The target is a bacterial carboxymuconolactone decarboxylase-like domain-containing protein: MTSDLFNSDGYQDRQKWDLGAWPEMYDRLKELRMTVFTAEPGLQLNLMVFTIASQAAGCRHCTAHGAYGLANFGVPIAKVQALWEFADSPMFSPRERAALSFAAAAGSTPRSVTPEHHAELRSHFSDAEVRTLLSAASIAGFMNTYNDSLATVTDQASVDWASQYLAPLGWDVGKHVGQRHEQRLQGPPGT

The starting binder is a nanobody: QVQLQESGGGLVQAGGSLRLSCAASGSIDDIFGMGWYRQAPGKEREFVATIFDKDSKNYADSVKGRFTISRDNAKNTVYLQMNSLKPEDTAVYYCAVIQLSPPNIMLFIAYWGQGTQVTVSS

This is the structural model for those sequences.
Amino acid sequence: MTSDLFNSDGYQDRQKWDLGAWPEMYDRLKELRMTVFTAEPGLQLNLMVFTIASQAAGCRHCTAHGAYGLANFGVPIAKVQALWEFADSPMFSPRERAALSFAAAAGSTPRSVTPEHHAELRSHFSDAEVRTLLSAASIAGFMNTYNDSLATVTDQASVDWASQYLAPLGWDVGKHVGQRHEQRLQGPPGT
Amino acid sequence: QVQLQESGGGLVQAGGSLRLSCAASGSIDDIFGMGWYRQAPGKEREFVATIFDKDSKNYADSVKGRFTISRDNAKNTVYLQMNSLKPEDTAVYYCAVIQLSPPNIMLFIAYWGQGTQVTVSS
């Protein structure tokens, strides 16, 4: 426990290699995310797909951000906390379960999407909506790889929120801490 | 770097209407969306409505059908039309700016307004 959670000394270049240092790529990724997350079937389900795919991939940073986003954009805290139990929880409709089952499989290592996932998606979503869900899971994969590779420092607001509402469920920030984690309170994104 | 100026709050009888406005100024290049949140005494701040660049709108269940969010992109202003107001809608209403940041955050609330009081009397 002690060495892994707070061992961030070897990640000294992570601010230098952040996508914020590459304005054109940042702008393209921003446009992609805007297009995908605001498309049908809608922001809430698209973020749930992102969050479940991120958790399945083991990205603690992206899991915290996805869940915090769900809470900020109208999903009740109880439902966000039940997200990892989507298959059995009555808070999730069959339509939501189809998308989240797909997201878990798409984010897993190795990936485990099957024809049954396709059949469930087909029964609940239009072709355009399925493309959105595939794209949301794909964005998660991109962000999971990038942020895990850098051990990107999770912003204090997301850590505070996730420590309160996700840590009782087993979440922890892992390697995504800085030497000045507590000293970077309330900074704007990218600082 | 982004300033938010809310207006339109006040006292109104149950069943009445109010229209809130929030103008964003300053460094507005990365505004992905805007929204309204509210905080009643003794309660946590809660989501009311959001609007994004493609007119994608989301509402809390408690306000659906009664509240309408809209915007004027030329003025970077968001509006909340509140109809059929109930005493339960009494709260300070906050405007928020939603941004995406590289590469960490899909969506986050980057800036908050100072709030405007809405009081609905029975």
């Amino acid at each position: 426990m002690t060495s892994d959670l707070f061992n961030s000394d070897g990640y000294q270049d992570r601010q230098k290699w952040d996508l914020g240092a590459w304005p054109e790529m940042y702008d393209r990724l921003k446009e992609l995310r805007m297009t995908v997350f605001t498309a049908e079937p809608g922001l809430q389900l698209n973020l749930m797909v992102f969050t479940i795919a991120s958790q399945a991939a083991g990205c603690r940073h992206c899991t915290a951000h996805g869940a915090y986003g769900l809470a900020n954009f109208g999903v009740p805290i109880a439902k966000v906390q039940a997200l990892w139990e989507f298959a059995d929880s009555p808070m999730f409709s069959p339509r939501e379960r189809a998308a989240l089952s797909f997201a878990a499989a798409a984010g897993s290592t190795p990936r485990s999407v099957t024809p049954e996932h396709h059949a469930e998606l087909r029964s609940h979503f239009s072709d355009a909506e399925v493309r959105t869900l595939l794209s949301a899971a794909s964005i998660a994969g991109f962000m999971n790889t990038y942020n895990d590779s850098l051990a990107t420092v999770t912003d204090q607001a997301s850590v505070d929120w996730a420590s309160q509402y996700l840590a009782p469920l087993g979440w922890d920030v892992g390697k995504h801490v800085g030497q000045r984690h507590e000293q970077r309170l309330q900074g704007p994104p990218g600082t | 770097q982004v300033q938010l100026q809310e207006s339109g709050g006040g006292l109104v009888q149950a069943g009445g209407s109010l229209r809130l406005s929030c103008a964003a100024s300053g460094s507005i290049d990365d505004i992905f969306g805007m929204g309204w949140y509210r905080q009643a005494p003794g309660k946590e701040r809660e989501f009311v409505a959001t609007i994004f660049d493609k007119d994608s709108k989301n509402y809390a269940d408690s306000v659906k059908g009664r509240f309408t969010i809209s915007r004027d992109n030329a003025k970077n202003t968001v509006y909340l039309q509140m109809n059929s107001l109930k005493p339960e809608d009494t709260a300070v209403y906050y405007c928020a700016v939603i941004q995406l940041s590289p590469p960490n955050i899909m969506l986050f609330i980057a800036y908050w307004g100072q709030g405007t009081q809405v009081t609905v009397s029975s």

The site is largely helical. The nanobody's CDR3 loop reaches in among target L19, Y26, R33, F50, H61 and H65, while CDR2 and the adjoining framework cover target M34, T38, L43 and F73. Residues are numbered sequentially along each chain, not by an antibody scheme. All structures and binding outcomes here are computed predictions, and none comes from an experiment. Each design is made from, and compared with, the best so far, called the template.

The first design carries P103R and N104D in CDR3, and the model predicts improved binding. The pose shifts, and position 103 leaves target L19 for D18, whose charge suits an arginine. Binder D104 hydrogen-bonds to target H61, where the asparagine used its backbone. Either mutation could be responsible, and both enter the template.

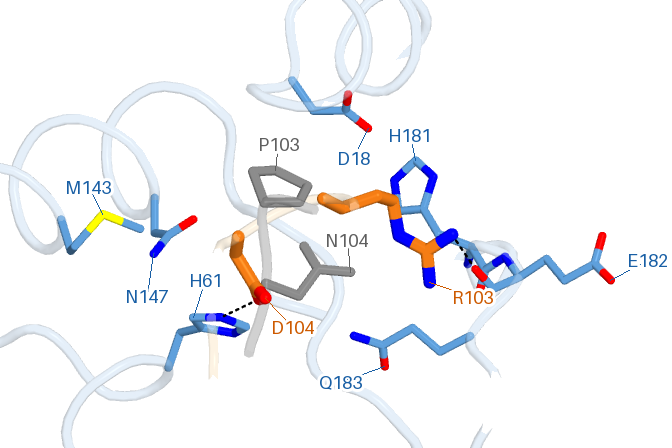
P103R and N104D near target D18 and H61, with the old binder laid onto the new pose, old side chains in gray, new ones in orange and target residues in blue. Dashes in these pictures mark polar contacts in a single prediction; only those that persist from model to model count as bonds in the text.

After F52Y, S56P, R103T and I105V, predicted binding is far worse than the template's. In CDR2, binder F52 touches target M34, T38, L43 and F73, but the tyrosine loses L43 and F73, and P56 gives up the serine's hydrogen bond to the T38 backbone. T103 has no steady partner, and the smaller V105 trades target Y26 and K30 for M143. With both loops disturbed, the template stands.

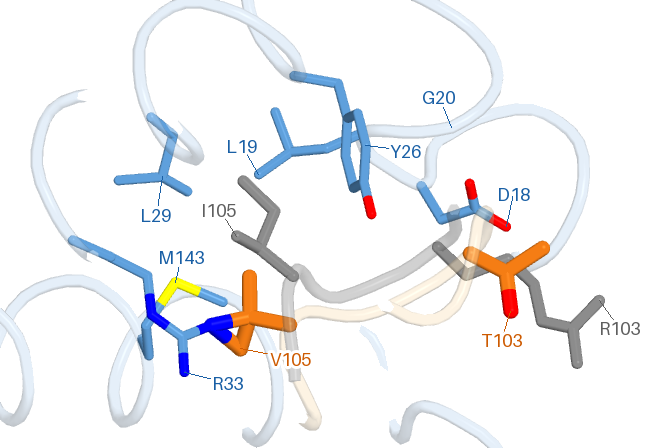
I105V and R103T with target D18, Y26, L29, R33 and M143.

The F52P, L107D, F108Y, Y111P mutant should bind less avidly than the template. P52 retains only target L43. In CDR3, D107 abandons target F73 and forms a salt bridge with R184, but sits near the like charge of D155. Binder Y108 and P111 reach target N72 and L185, which apparently does not make up for the lost hydrophobic contact.

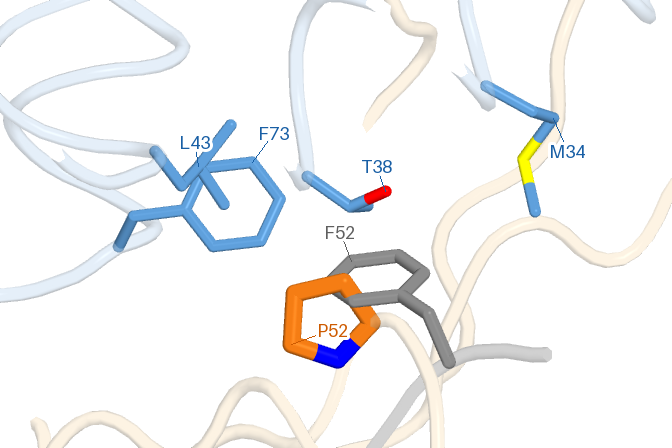
F52P with target M34, T38, L43 and F73.

For S101N with Y111P, both in CDR3, the computed binding call is no change. Binder S101 makes a backbone hydrogen bond to target Y26, which N101 only grazes, though neighboring P102 now rests against that ring. Position 111 has no steady contact before or after. Neither mutation is kept.

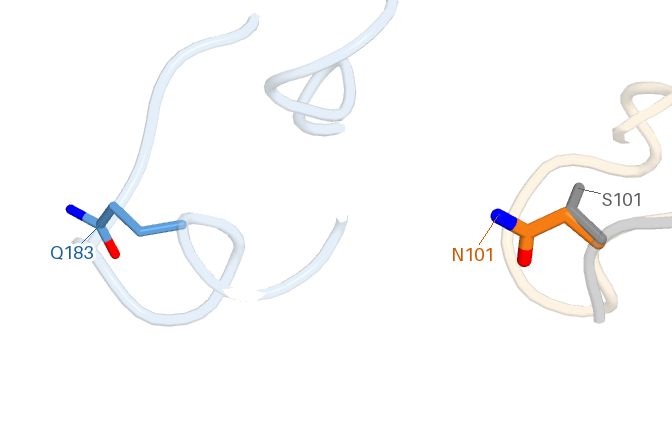
S101N with target Q183.

Computed against the template, P102K with L107D is strongly negative for binding. Lysine, like the proline it replaces, only brushes target G20 and Y26. D107 again leaves target F73, this time hydrogen-bonding to H65 while lying close to D155. Exchanging a hydrophobic contact for a position beside another carboxylate is a plausible cost, although losing the proline may also loosen the loop.

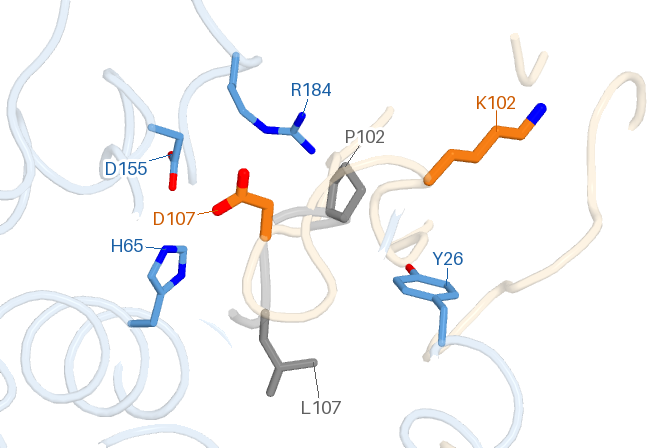
L107D and P102K with target Y26, H65, D155 and R184, the old binder laid onto the new pose.

Model output for F32W, K54N, L100I and M106F points to improved binding. In CDR1, W32 keeps the contacts with target K30 and M34. In CDR2, N54 touches target M34 and hydrogen-bonds to T38, where the lysine had no steady partner. I100 retains target K30 but loses M34 and a backbone bond to Y26. F106 keeps target F50 and H65 and exchanges R33 for C62 and M143, aromatic and sulfur-bearing surroundings that suit a phenyl ring. The credit cannot be divided, and all four pass into the template.

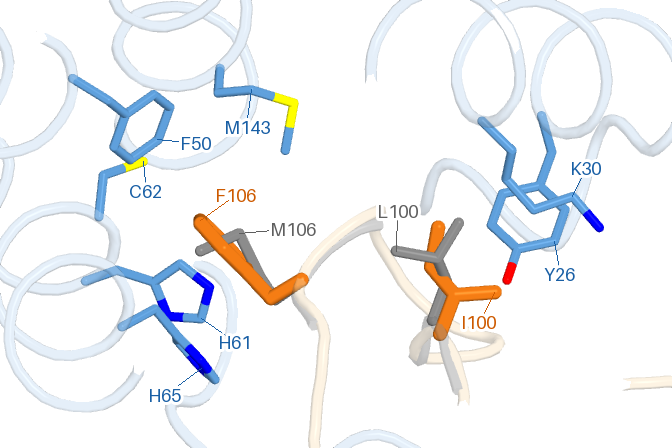
M106F and L100I with target Y26, K30, F50, C62, H65 and M143.

With F52Y, P102H, R103L and F108S, modelled binding is worse than the template's. Y52 again loses target F73, along with M34. In this template, binder R103 forms a salt bridge with target D18 and a backbone hydrogen bond with L19. Leucine loses both, though it bonds to N147 through its backbone and H102 picks up a hydrogen bond to D18. Position 108 stays without a steady partner.

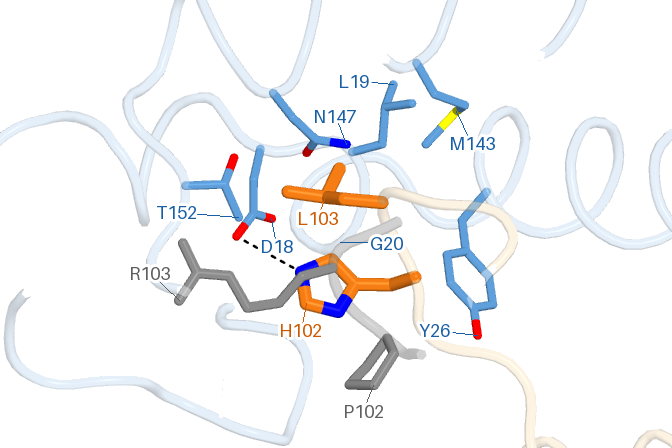
R103L and P102H with target D18, L19, G20, Y26 and N147, the old binder laid onto the new pose.

The N58G, S101L, D104K, I109N mutant should bind far less avidly than the template. Binder G58 loses a hydrogen bond to the backbone of target F73, L101 loses the backbone bond to Y26, and N109 lets go of N72. K104 exchanges the bond to target H61 for a salt bridge with D155. The new charge pair evidently does not offset the accompanying losses.

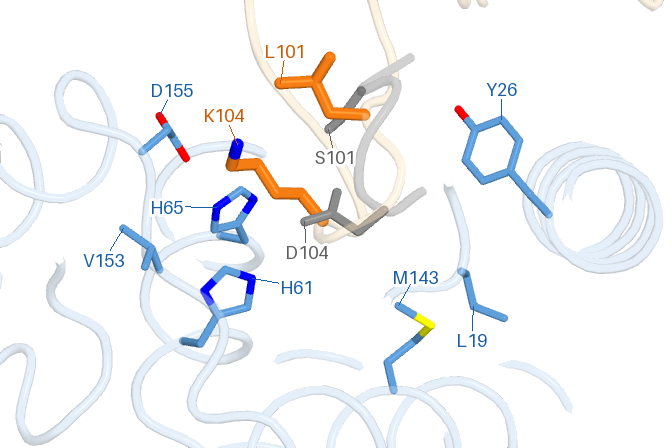
D104K and S101L with target Y26, H61 and D155.

The predicted call for F52R, S56T, Q99T and R103K is a large loss of binding. R52 holds only target T38, as might be expected of a charge placed against a mostly nonpolar patch. T56 slips off T38, and neighboring N54 loses its contacts too. K103 preserves the positive charge but not the D18 salt bridge, bonding instead to the backbone of target V153. Position 99 makes no steady contact in either form.

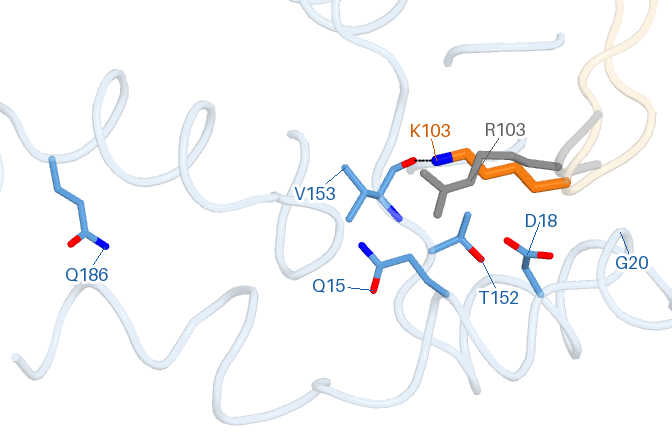
R103K with target D18, T152 and V153.

Computed against the template, the combination of W32I, T50L, F52I and S101L is strongly negative for binding. Binder I32 and I52 each keep only target M34, L50 moves from F73 to T38, and L101 again loses the Y26 bond. The pose shifts, and binder N54 and S56 lose their hold on T38. Hydrophobicity alone seems insufficient here, and the reach of the aromatic rings may matter.

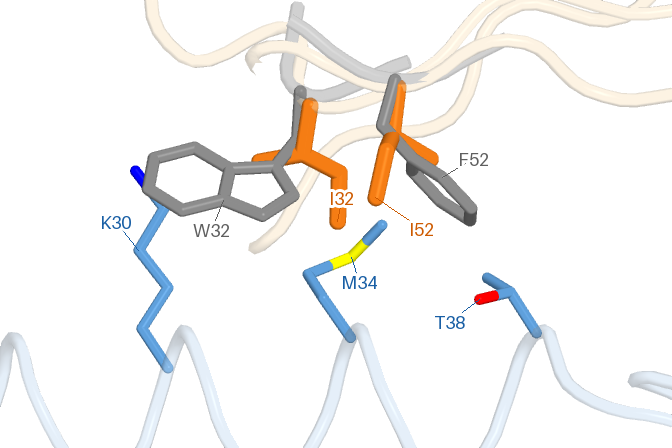
F52I and W32I with target K30, M34 and T38, the old binder laid onto the new pose.

For S56L with I98Y, the model predicts impaired binding. Both larger side chains keep their partners, target T38 and F73 respectively, so their own contacts do not explain the result. The pose moves, however, and binder R103, I105 and L107 lose contacts with target L19, Y26 and F73. The added bulk may be pushing CDR3 out of place.

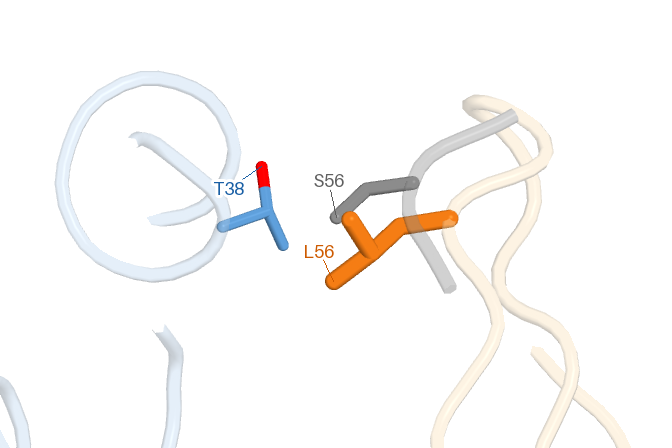
S56L with target T38.

After F52Y, S56P, R103Y and F106L, predicted binding falls far below the template's. Y52 once more loses target M34 and F73, while P56 stays against T38. Y103 leaves target D18 and L19 for K16 and D155. L106 keeps target F50 and H65 and gains L47, but loses C62 and M143.

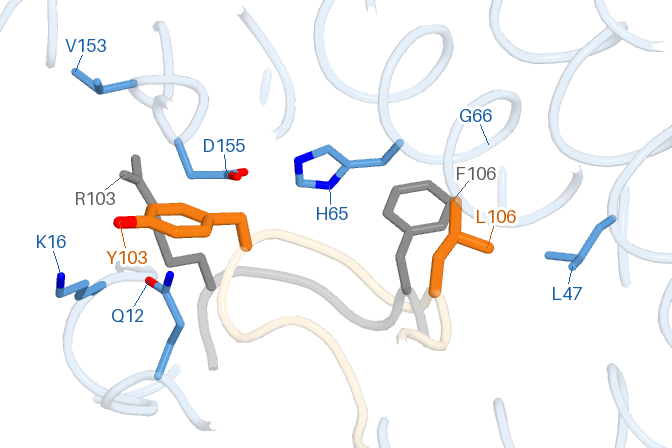
R103Y and F106L with target K16, L47, H65 and D155, the old binder laid onto the new pose.

The D53E, F106L mutant should bind about as well as the template. In CDR2, the longer E53 reaches a salt bridge with target K30 and leans on M34. L106 touches only target L47 and H65. A gain may be cancelling a loss, or both mutations may matter little. The template is retained.

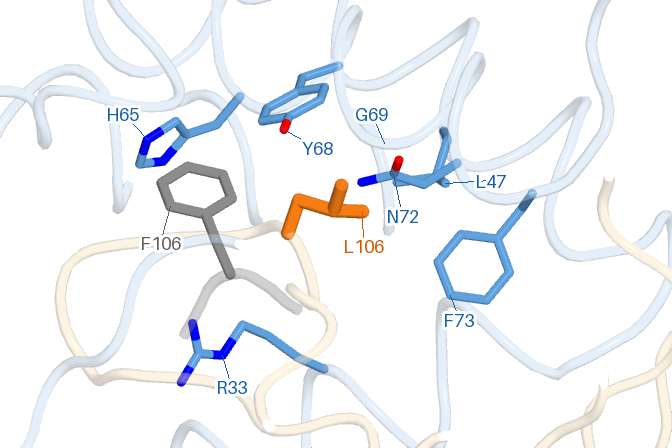
F106L with target R33, L47 and H65.

The computed binding call for D30G, N58F, I98L and F108Y is a gain. Binder F58 trades a hydrogen bond for contact with target L43, Q44 and F73, extending coverage of the hydrophobic patch. Y108, where phenylalanine had no steady partner, hydrogen-bonds to target H65 and D155 and touches L185, a good match for a ring bearing a hydroxyl. L98 stays on F73, and position 30 has no steady contact either way. Binder R103 loses its D18 salt bridge, which therefore appears dispensable. Positions 58 and 108 are the likeliest contributors, although neither is isolated, and all four mutations are kept.

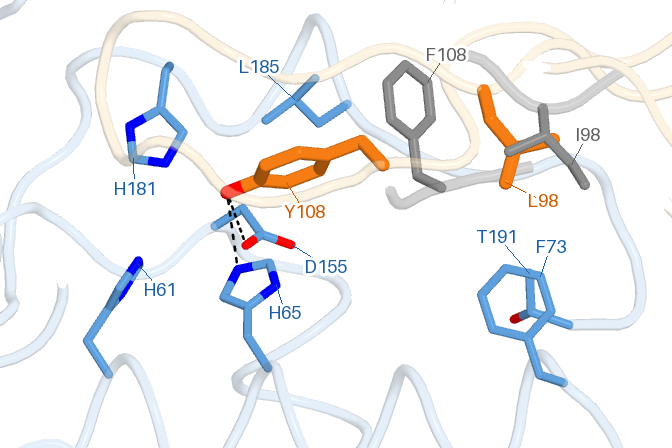
F108Y and I98L with target H65, F73, D155 and L185.

Computed against this template, the set of D53Y, R103F, I105L and F106L is negative for binding. Y53 adds a hydrogen bond to target E31, but F103 touches only H181, giving up the arginine's contact with D18 and its bonds to Y146 and V153. L105 trades target L29 and Y146 for Y26, and L106 loses F50 and C62. A poorer CDR3 fit is the likely cause.

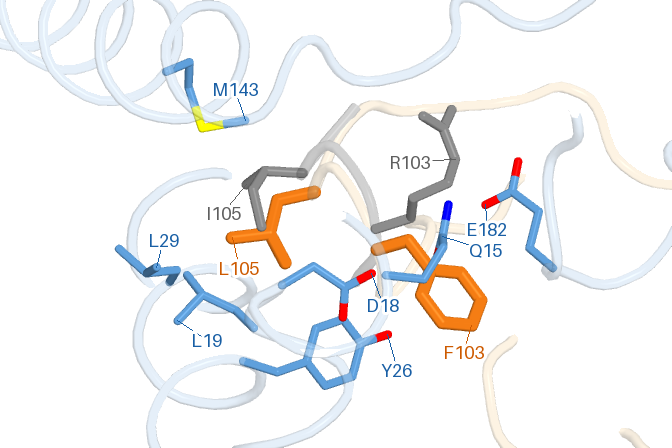
R103F and I105L with target D18, L19, Y26, L29 and M143.

The best design overall carries D30G, F32W, K54N, N58F, I98L, L100I, P103R, N104D, M106F and F108Y. It is predicted to bind far better than the starting nanobody, with a confidently modelled interface: QVQLQESGGGLVQAGGSLRLSCAASGSIDGIWGMGWYRQAPGKEREFVATIFDNDSKFYADSVKGRFTISRDNAKNTVYLQMNSLKPEDTAVYYCAVLQISPRDIFLYIAYWGQGTQVTVSS

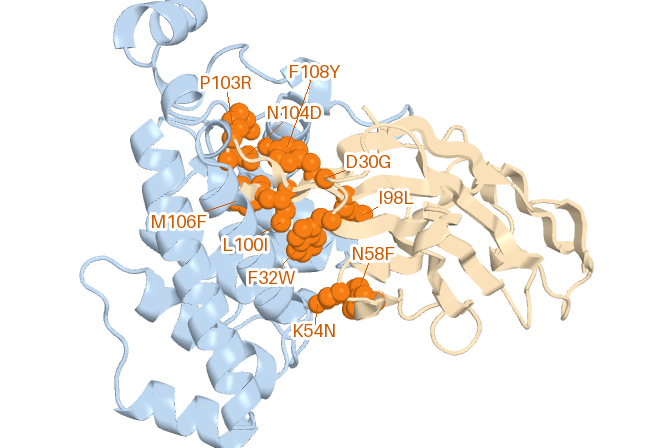
The final complex, with the target in pale blue, the binder in pale orange and side chains that differ from the start as orange spheres.

The predictions favor a binder that covers the target's L43 and F73 patch with phenylalanines at 52 and 58, supported by T50, L98 and L107. Beside it, W32 lies along target K30 and M34, and small polar residues at 54 and 56 meet T38. In CDR3 they favor isoleucine at 105 against target L29 and M143, phenylalanine at 106 near F50 and C62, and polar partners for the histidines: D104 for H61, and Y108 for H65 and nearby D155. Arginine is the preferred residue at 103, though its partners vary.

The changes to avoid are replacing F52 or R103, putting an acid at 107, and adding bulk at 56 and 98 together. Every design that does so is predicted to bind worse, although each carries more than one mutation. A new salt bridge does not appear to repay the loss of a close hydrophobic fit.